Binder edits and their predicted effects against a PqqD family protein

The target was an HPr-rel-A system PqqD family protein from Actinomycetes.

Target sequence: MALRFATDVSTASTDYGTVLLDQRSGQYWELNPTATLIIEALLAGQDEAAATDAVVAEFDIDRERAQNDVTQLVAELRASGLAA

Starting minibinder sequence: SSMTEEERIKTLEAAVIIYAGALKDGYYEGPPDDLLYSLGGPPEYADDIFLEIFEQFGYGKEVLEEIKEEFPDVETIEEIDEKAKEFVKRLLSR

A model of the two together, with the target as the first chain:
């Protein structure tokens, strides 16, 4: 299932990654460069395994850790109402 | 890949709304350990983040000061939302 941000969520780039601006709650969130890569891959229609591969390739981190970060990030975005 | 005018307006409005709210109640709770992203920074950190956001649209720190001056004591999200739309119209006309 493709990831997409909620209607009232906007994004902005920073030197540290992506900022999510949630007008519904009045809160903002930061995504570091690793999380930004994950989100870009998933928004482009890639599955979680492909996003994990991209993280490993780009940041040279352990694949199990990368997979856990992908899974947890998606779960947290959905639980927080930032994405569907 | 370039931001549309509608996306630019929406992002600027969101940035103004959220920064104005942070001036009042900048509280946030970071994610549990080991996550690769944070749910936001402490209130004093907001100035640095939002300056960087506004700079990407061609504005400077004067915008932050204008928001600090125009938005104090706003009590509701609806009130902030309306003021933010008016504020962004002025930004876009500069």

All structures, and all verdicts on whether binding rose, fell or held steady, were computed rather than measured.

Step 1. The edits p.Asp34Glu + p.Ala46Tyr changed a binder loop residue with no stable target partner and a helix 2 residue that grazed target Tyr28. Predicted binding was weaker, and the starting design remained the template. The variant could not be placed reliably. A tyrosine may have been too large beside Tyr28, but its effect was not isolated.

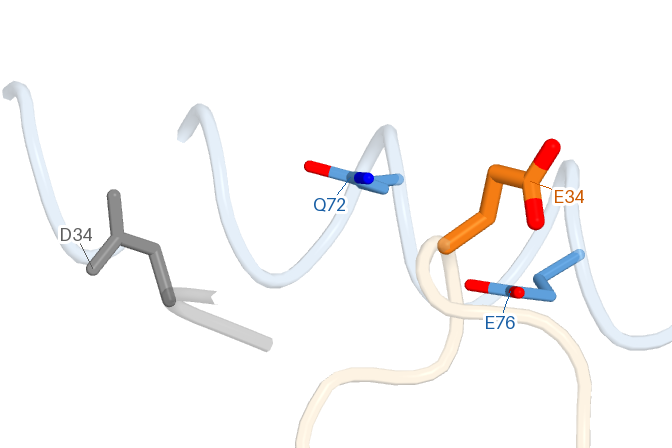
The p.Asp34Glu edit overlaid on the template's pose, with the old side chain gray, the new one orange, and target Gln72 and Glu76 blue. The close-ups each come from a single predicted structure, whose polar contacts are dashed; the text goes by what most predictions agree on, which may be fewer bonds.

Step 2. In the same loop, p.Leu36Ile replaced a leucine that made no consistent contact with the target. The edit was predicted to be tolerated, without a gain, and was not kept. Ile36 lay against target Trp29, Leu31, Leu73 and Glu76, and the binder's own Tyr28 met target Gln27. Why these additions brought no benefit was unclear.

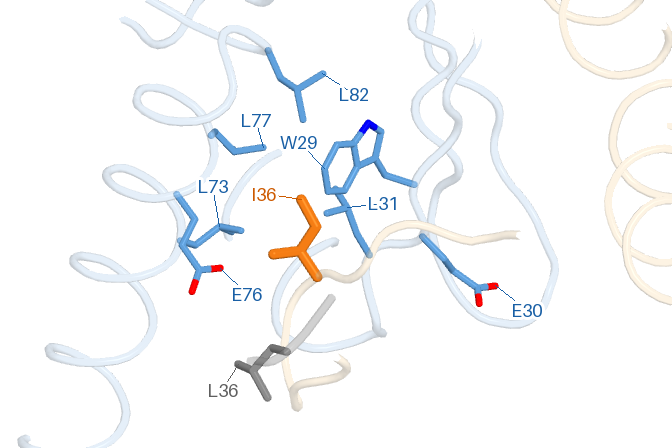
The p.Leu36Ile edit near target Trp29, Leu31, Leu73 and Glu76, with the old binder overlaid on the new pose.

Step 3. Tyr45 in helix 2 only brushed target Glu30, and p.Tyr45Asn exchanged its ring for a small amide. Computed binding was essentially unchanged, so the template stood. Asn45 had no lasting partner, and the binder shifted: Ser38 hydrogen-bonded to target Glu76, Leu39 reached target Leu73 and Pro43 met target Tyr28, while Tyr37 left target Glu30. Gains and losses may have cancelled.

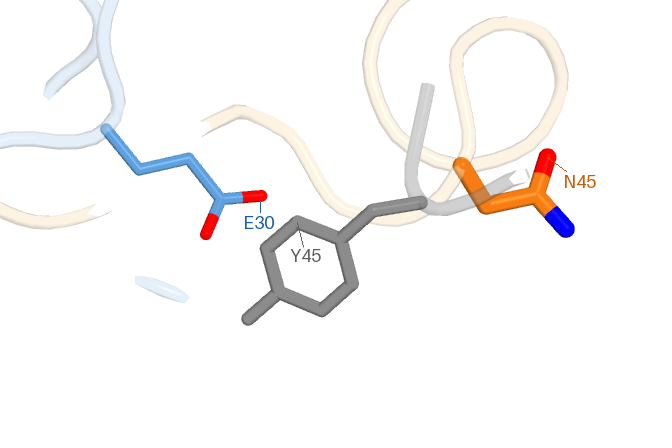
The p.Tyr45Asn edit beside target Glu30.

Step 4. In helix 1, p.Ile18Thr altered a residue that rested on target Leu21, Asp22, Gly26, Gln27 and Tyr28. This was expected to enhance affinity, and the variant became the template. Thr18 kept all those neighbours except Tyr28. Threonine is branched like isoleucine but smaller and more polar, which probably suited this partly polar patch.

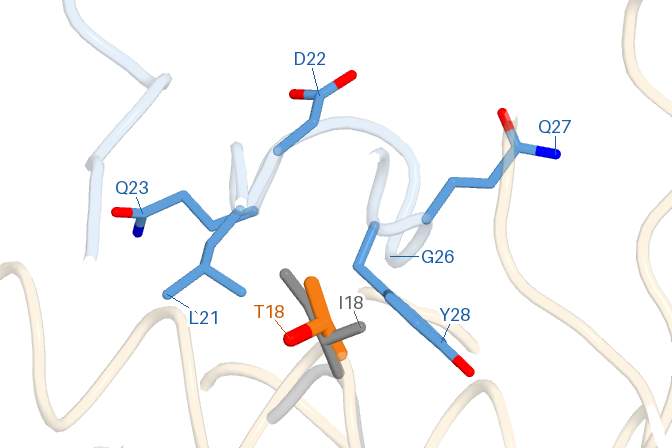
The p.Ile18Thr edit among target Leu21, Asp22, Gly26, Gln27 and Tyr28.

Step 5. The edit p.Leu36Ile was made again, now in a template where Leu36 sat against target Trp29, Leu31, Glu76 and Leu77. Computed binding went down sharply, and leucine stayed. No dependable pose emerged. Since the same swap was neutral in step 2, context presumably mattered: once the leucine was engaged, branching next to the backbone may have been harder to accommodate.

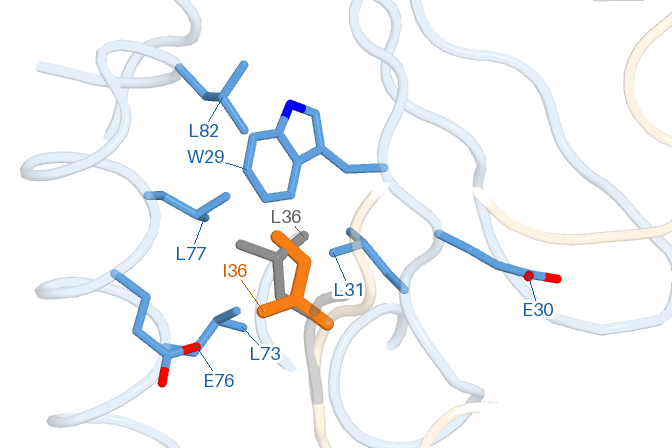
The p.Leu36Ile edit with target Trp29, Leu31, Glu76 and Leu77.

Step 6. Made alone, p.Asp34Glu lengthened a loop residue that now lightly touched target Asn32. Predicted binding held steady, and the edit was set aside. The Glu34 backbone hydrogen-bonded to Asn32, but its carboxylate lay near target Glu76, so repulsion may have offset the bond. This cast suspicion on Tyr46 in step 1, although the template had since changed.

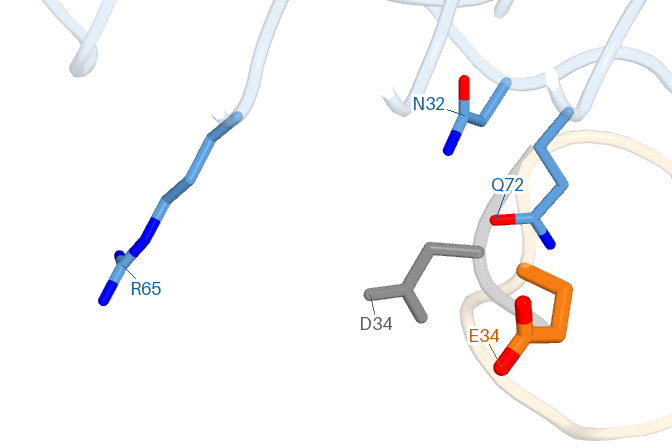
The p.Asp34Glu edit near target Asn32, Arg65 and Gln72.

Step 7. Gln56 in helix 2 hydrogen-bonded to the backbone of target Ser13, and p.Gln56His put a ring in its place. The edit was predicted to be severely damaging and was dropped. The modelled complex was too uncertain to read contacts from. Histidine, shorter and stiffer than glutamine, plausibly could not reproduce the bond.

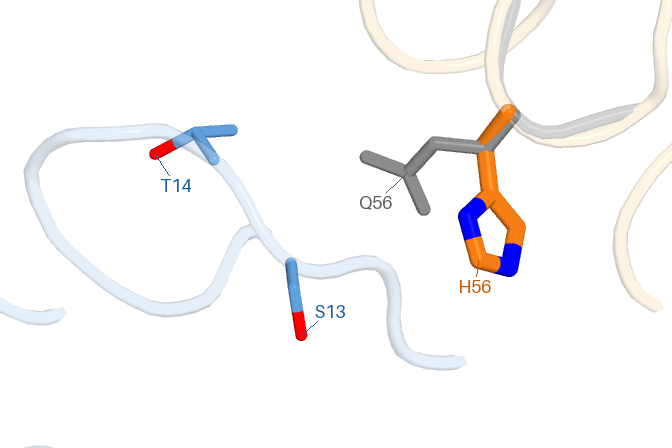
The p.Gln56His edit overlaid on the template's pose beside target Ser13 and Thr14.

Step 8. With p.Thr11Leu, a larger nonpolar side chain entered a helix 1 position that skimmed target Ser10, Thr11 and Leu21. Expected affinity hardly moved, and the template was retained. Leu11 made only glancing contact with those residues and target Ala12, while binder Asp48 met target Tyr16. The position seemed too peripheral for leucine to bury much surface.

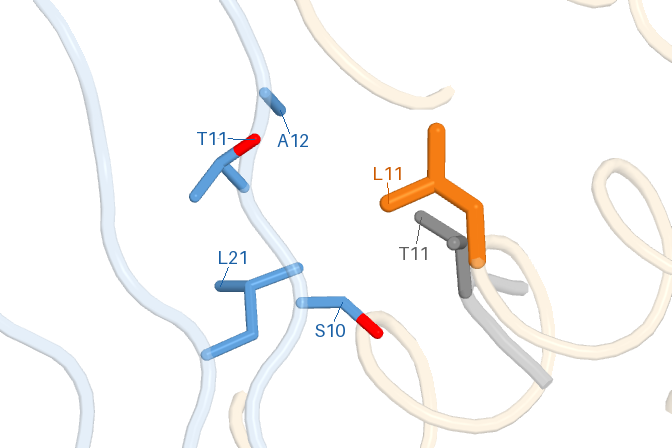
The p.Thr11Leu edit facing target Ser10, Thr11, Ala12 and Leu21.

Step 9. The loop edit p.Leu35Ser removed a side chain lying on target Thr34, Ala35, Asp69 and Leu73, at a residue whose backbone paired with that of target Asn32. It was predicted to boost binding greatly and was carried forward. Ser35 still had a backbone hydrogen bond to Asn32, Leu36 gained contact with target Ala35, and Tyr37 hydrogen-bonded to target Glu76. The loop appeared to have slipped by one residue, with Leu36 taking the vacated site and Tyr37 moving onto target Trp29 and Leu31. The gain probably came from this reseating of the neighbours.

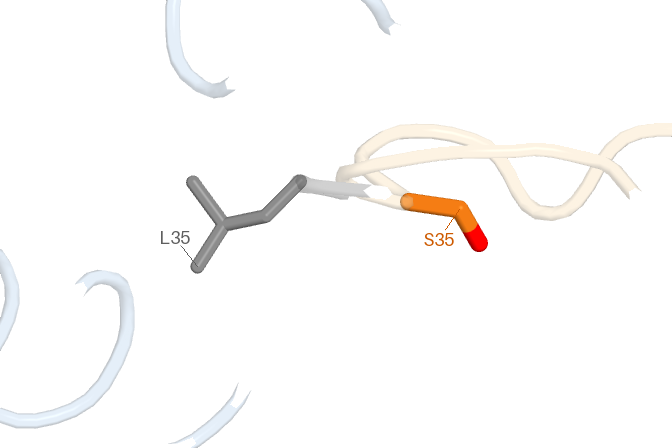
The p.Leu35Ser edit, with the old binder overlaid on the new pose and no target residue near enough to draw.

Step 10. The pair p.Tyr37Phe + p.Glu52Tyr changed strand 1 and helix 2. Tyr37 had lain against target Trp29, Leu31 and Glu76, hydrogen-bonding to the last, while Glu52 had touched target Thr14 and bonded to the backbone of target Asp15. Predicted binding was much weaker, and neither edit was kept. Phe37 added target Leu73 and Leu77, Leu36 also reached Leu73, and Tyr52 lay along target Ser13 to Asp15. Both hydrogen bonds disappeared, however, as did the one from Gln56 to Ser13. Extra packing apparently could not replace them, though neither edit could be blamed alone.

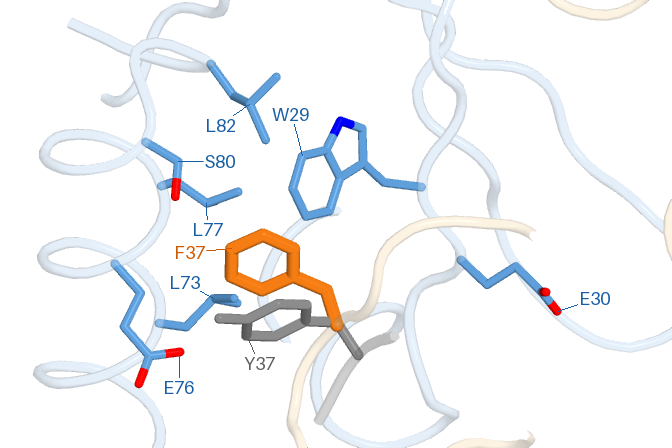
The p.Tyr37Phe edit among target Trp29, Leu73, Glu76 and Leu77.

Step 11. Leu36 now contacted target Thr34, Ala35 and Asp69 and paired its backbone with target Asn32; p.Leu36Lys gave it a positive charge. This was expected to reduce affinity, so the template kept leucine. Lys36 preserved the backbone bond and formed a salt bridge with Asp69, and Tyr37 reached target Leu73, but the packing against Thr34 and Ala35 was lost. Pairing charges carries a cost in shed water, and the bridge was probably worth less than leucine's fit.

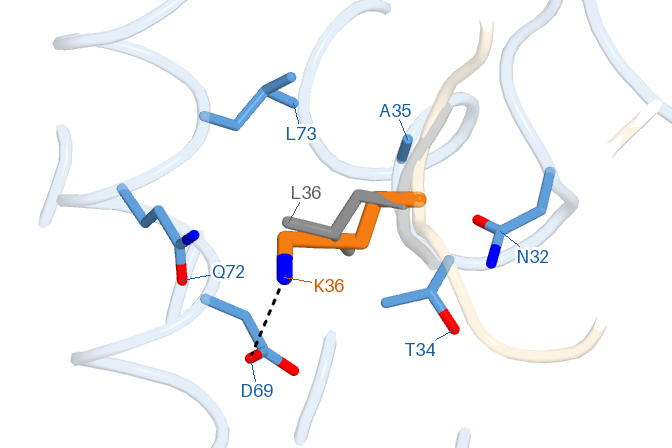
The p.Leu36Lys edit near target Asn32, Thr34, Ala35 and Asp69.

Step 12. In helix 2, p.Ile49Met + p.Gln56Val replaced an isoleucine resting on target Val19 and Tyr28 and the glutamine bonded to target Ser13. Computed binding fell steeply, and both edits were discarded. Met49 kept its neighbours and added target Glu30, but Val56 had no stable partner, and binder Ala22 and Ala46 came away from Tyr28. Loss of the Ser13 bond would fit step 7, although methionine may also have disturbed the packing around Tyr28.

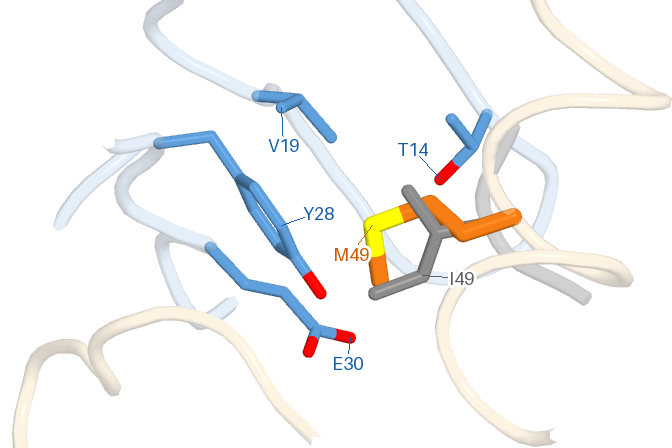
The p.Ile49Met edit with target Thr14, Val19, Tyr28 and Glu30.

Step 13. The edit p.Ala14Leu enlarged a helix 1 residue set against target Leu21 and Gln23. It was predicted to diminish binding substantially and was not adopted. Leu14 kept both contacts and added target Val9 and Ser10, while Glu52 leaned on target Asp15 and binder Asp81 hydrogen-bonded to Gln23. These contacts did not explain the loss; perhaps the helix sat best with only a methyl group here.

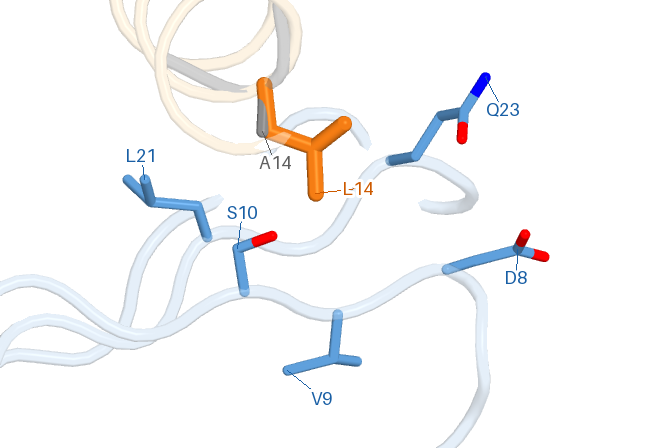
The p.Ala14Leu edit near target Val9, Ser10, Leu21 and Gln23.

Step 14. Two isoleucines changed in p.Ile17Gln + p.Ile77Tyr: Ile17 in helix 1 had rested on target Gln23, and Ile77 in helix 4 had skirted target Gln23 to Gly26. The combination was predicted to be damaging, leaving the template as it was. Gln17 hydrogen-bonded to both the backbone and side chain of Gln23, and Tyr77 settled against Gly26. The new bonds may merely have replaced bonds to water, or the ring may have crowded the site, but the cause was unresolved.

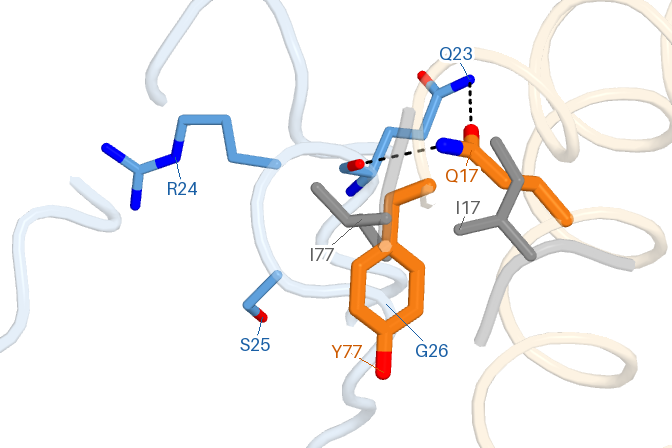
The p.Ile17Gln + p.Ile77Tyr edits around target Gln23, Arg24, Ser25 and Gly26.

Step 15. The edits p.Ala15Leu + p.Leu39Ile involved a helix 1 alanine just within reach of target Leu21 and a strand 1 leucine lying on target Gln27 and Trp29. Predicted binding was stronger, and both entered the template. Leu15 packed against Leu21, and Ile39 kept the same partners; Tyr37 also gained target Leu73, and Ile53 gained target Thr14. Fuller burial of Leu21 and isoleucine's preference for strands were both plausible contributors, and their effects were not separated.

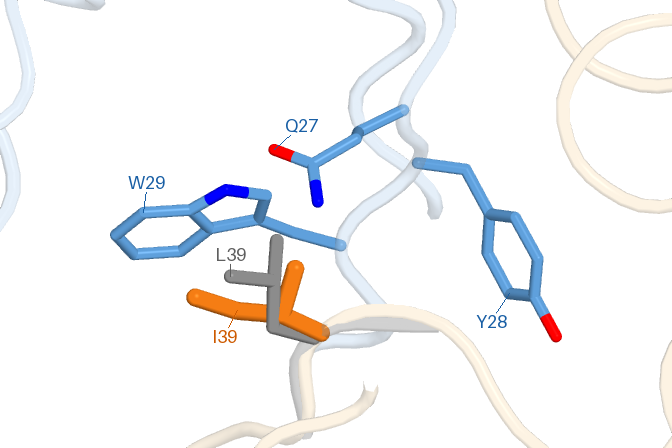
The p.Leu39Ile edit beside target Gln27, Tyr28 and Trp29.

Step 16. In p.Tyr27Asp + p.Ile39Val, a binder loop tyrosine with no regular target contact became acidic, and the isoleucine on target Gln27 and Trp29 was shortened. Expected affinity dropped markedly, and the pair was rejected. Asp27 found no partner and Val39 kept both of its own, yet Ala46 and Ile49 lost contact with target Tyr28. Either edit might have displaced helix 2 indirectly by altering the binder's internal packing.

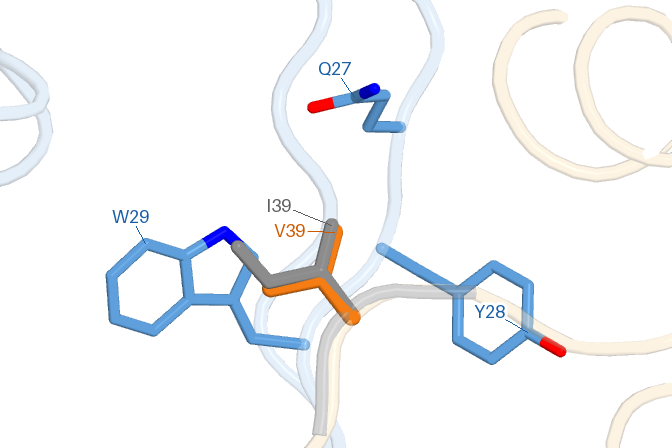
The p.Ile39Val edit beside target Gln27, Tyr28 and Trp29.

Step 17. Glu52 touched target Thr14 and hydrogen-bonded to the backbone of target Asp15, close to that residue's negative charge; p.Glu52Ser made it short and neutral. Computed binding went down a long way, and glutamate was retained. The variant had no trustworthy placement. Serine was probably too short to make the bond, which seemed to matter more than relief of the repulsion, in keeping with step 10.

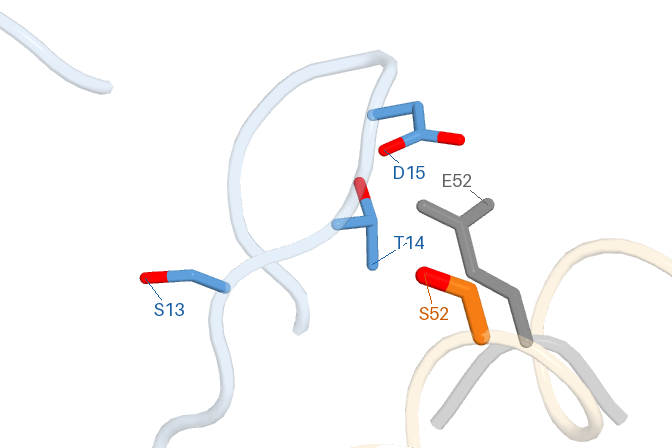
The p.Glu52Ser edit near target Ser13, Thr14 and Asp15.

The best design overall was the template from step 15, carrying p.Ala15Leu + p.Ile18Thr + p.Leu35Ser + p.Leu39Ile. Its predicted binding was much stronger than that of the starting design, and its interface was modelled with confidence.

Final sequence: SSMTEEERIKTLEALVITYAGALKDGYYEGPPDDSLYSIGGPPEYADDIFLEIFEQFGYGKEVLEEIKEEFPDVETIEEIDEKAKEFVKRLLSR

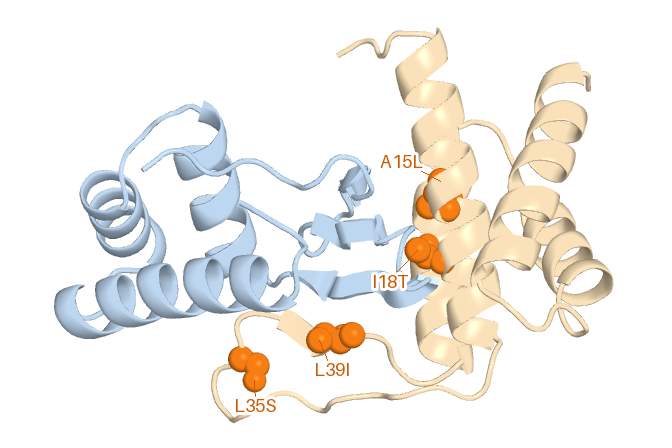
The whole final complex, with the target pale blue, the binder pale orange and the side chains that differ from the start as orange spheres.

The predictions favored a binder that paired its backbone with the target's, through Leu36, Ser38 and Gly40 to target Asn32, Glu30 and Tyr28 respectively. Along this stretch they preferred a small polar serine at 35, leucine at 36 against target Thr34 and Ala35, and tyrosine at 37, which could both cover target Trp29 and Leu31 and bond to target Glu76. Isoleucine at 39 was favored jointly with leucine at 15, which lay on target Leu21.

Elsewhere in helix 1, the models preferred alanine at 14 and threonine at 18, and retained Ile17 against target Gln23. In helix 2, nonpolar Ala46, Ile49, Phe50 and Ile53 covered the surface around target Val19, Leu21 and Tyr28, while the long polar side chains of Glu52 and Gln56 reached the target backbone at Asp15 and Ser13.

The predictions argued against bulk at 14, lysine at 36, replacing Glu52 or Gln56, and changes that drew helix 2 off target Tyr28. Added contacts alone were a poor guide, since several variants gained packing, hydrogen bonds or a salt bridge and were still predicted to bind more weakly.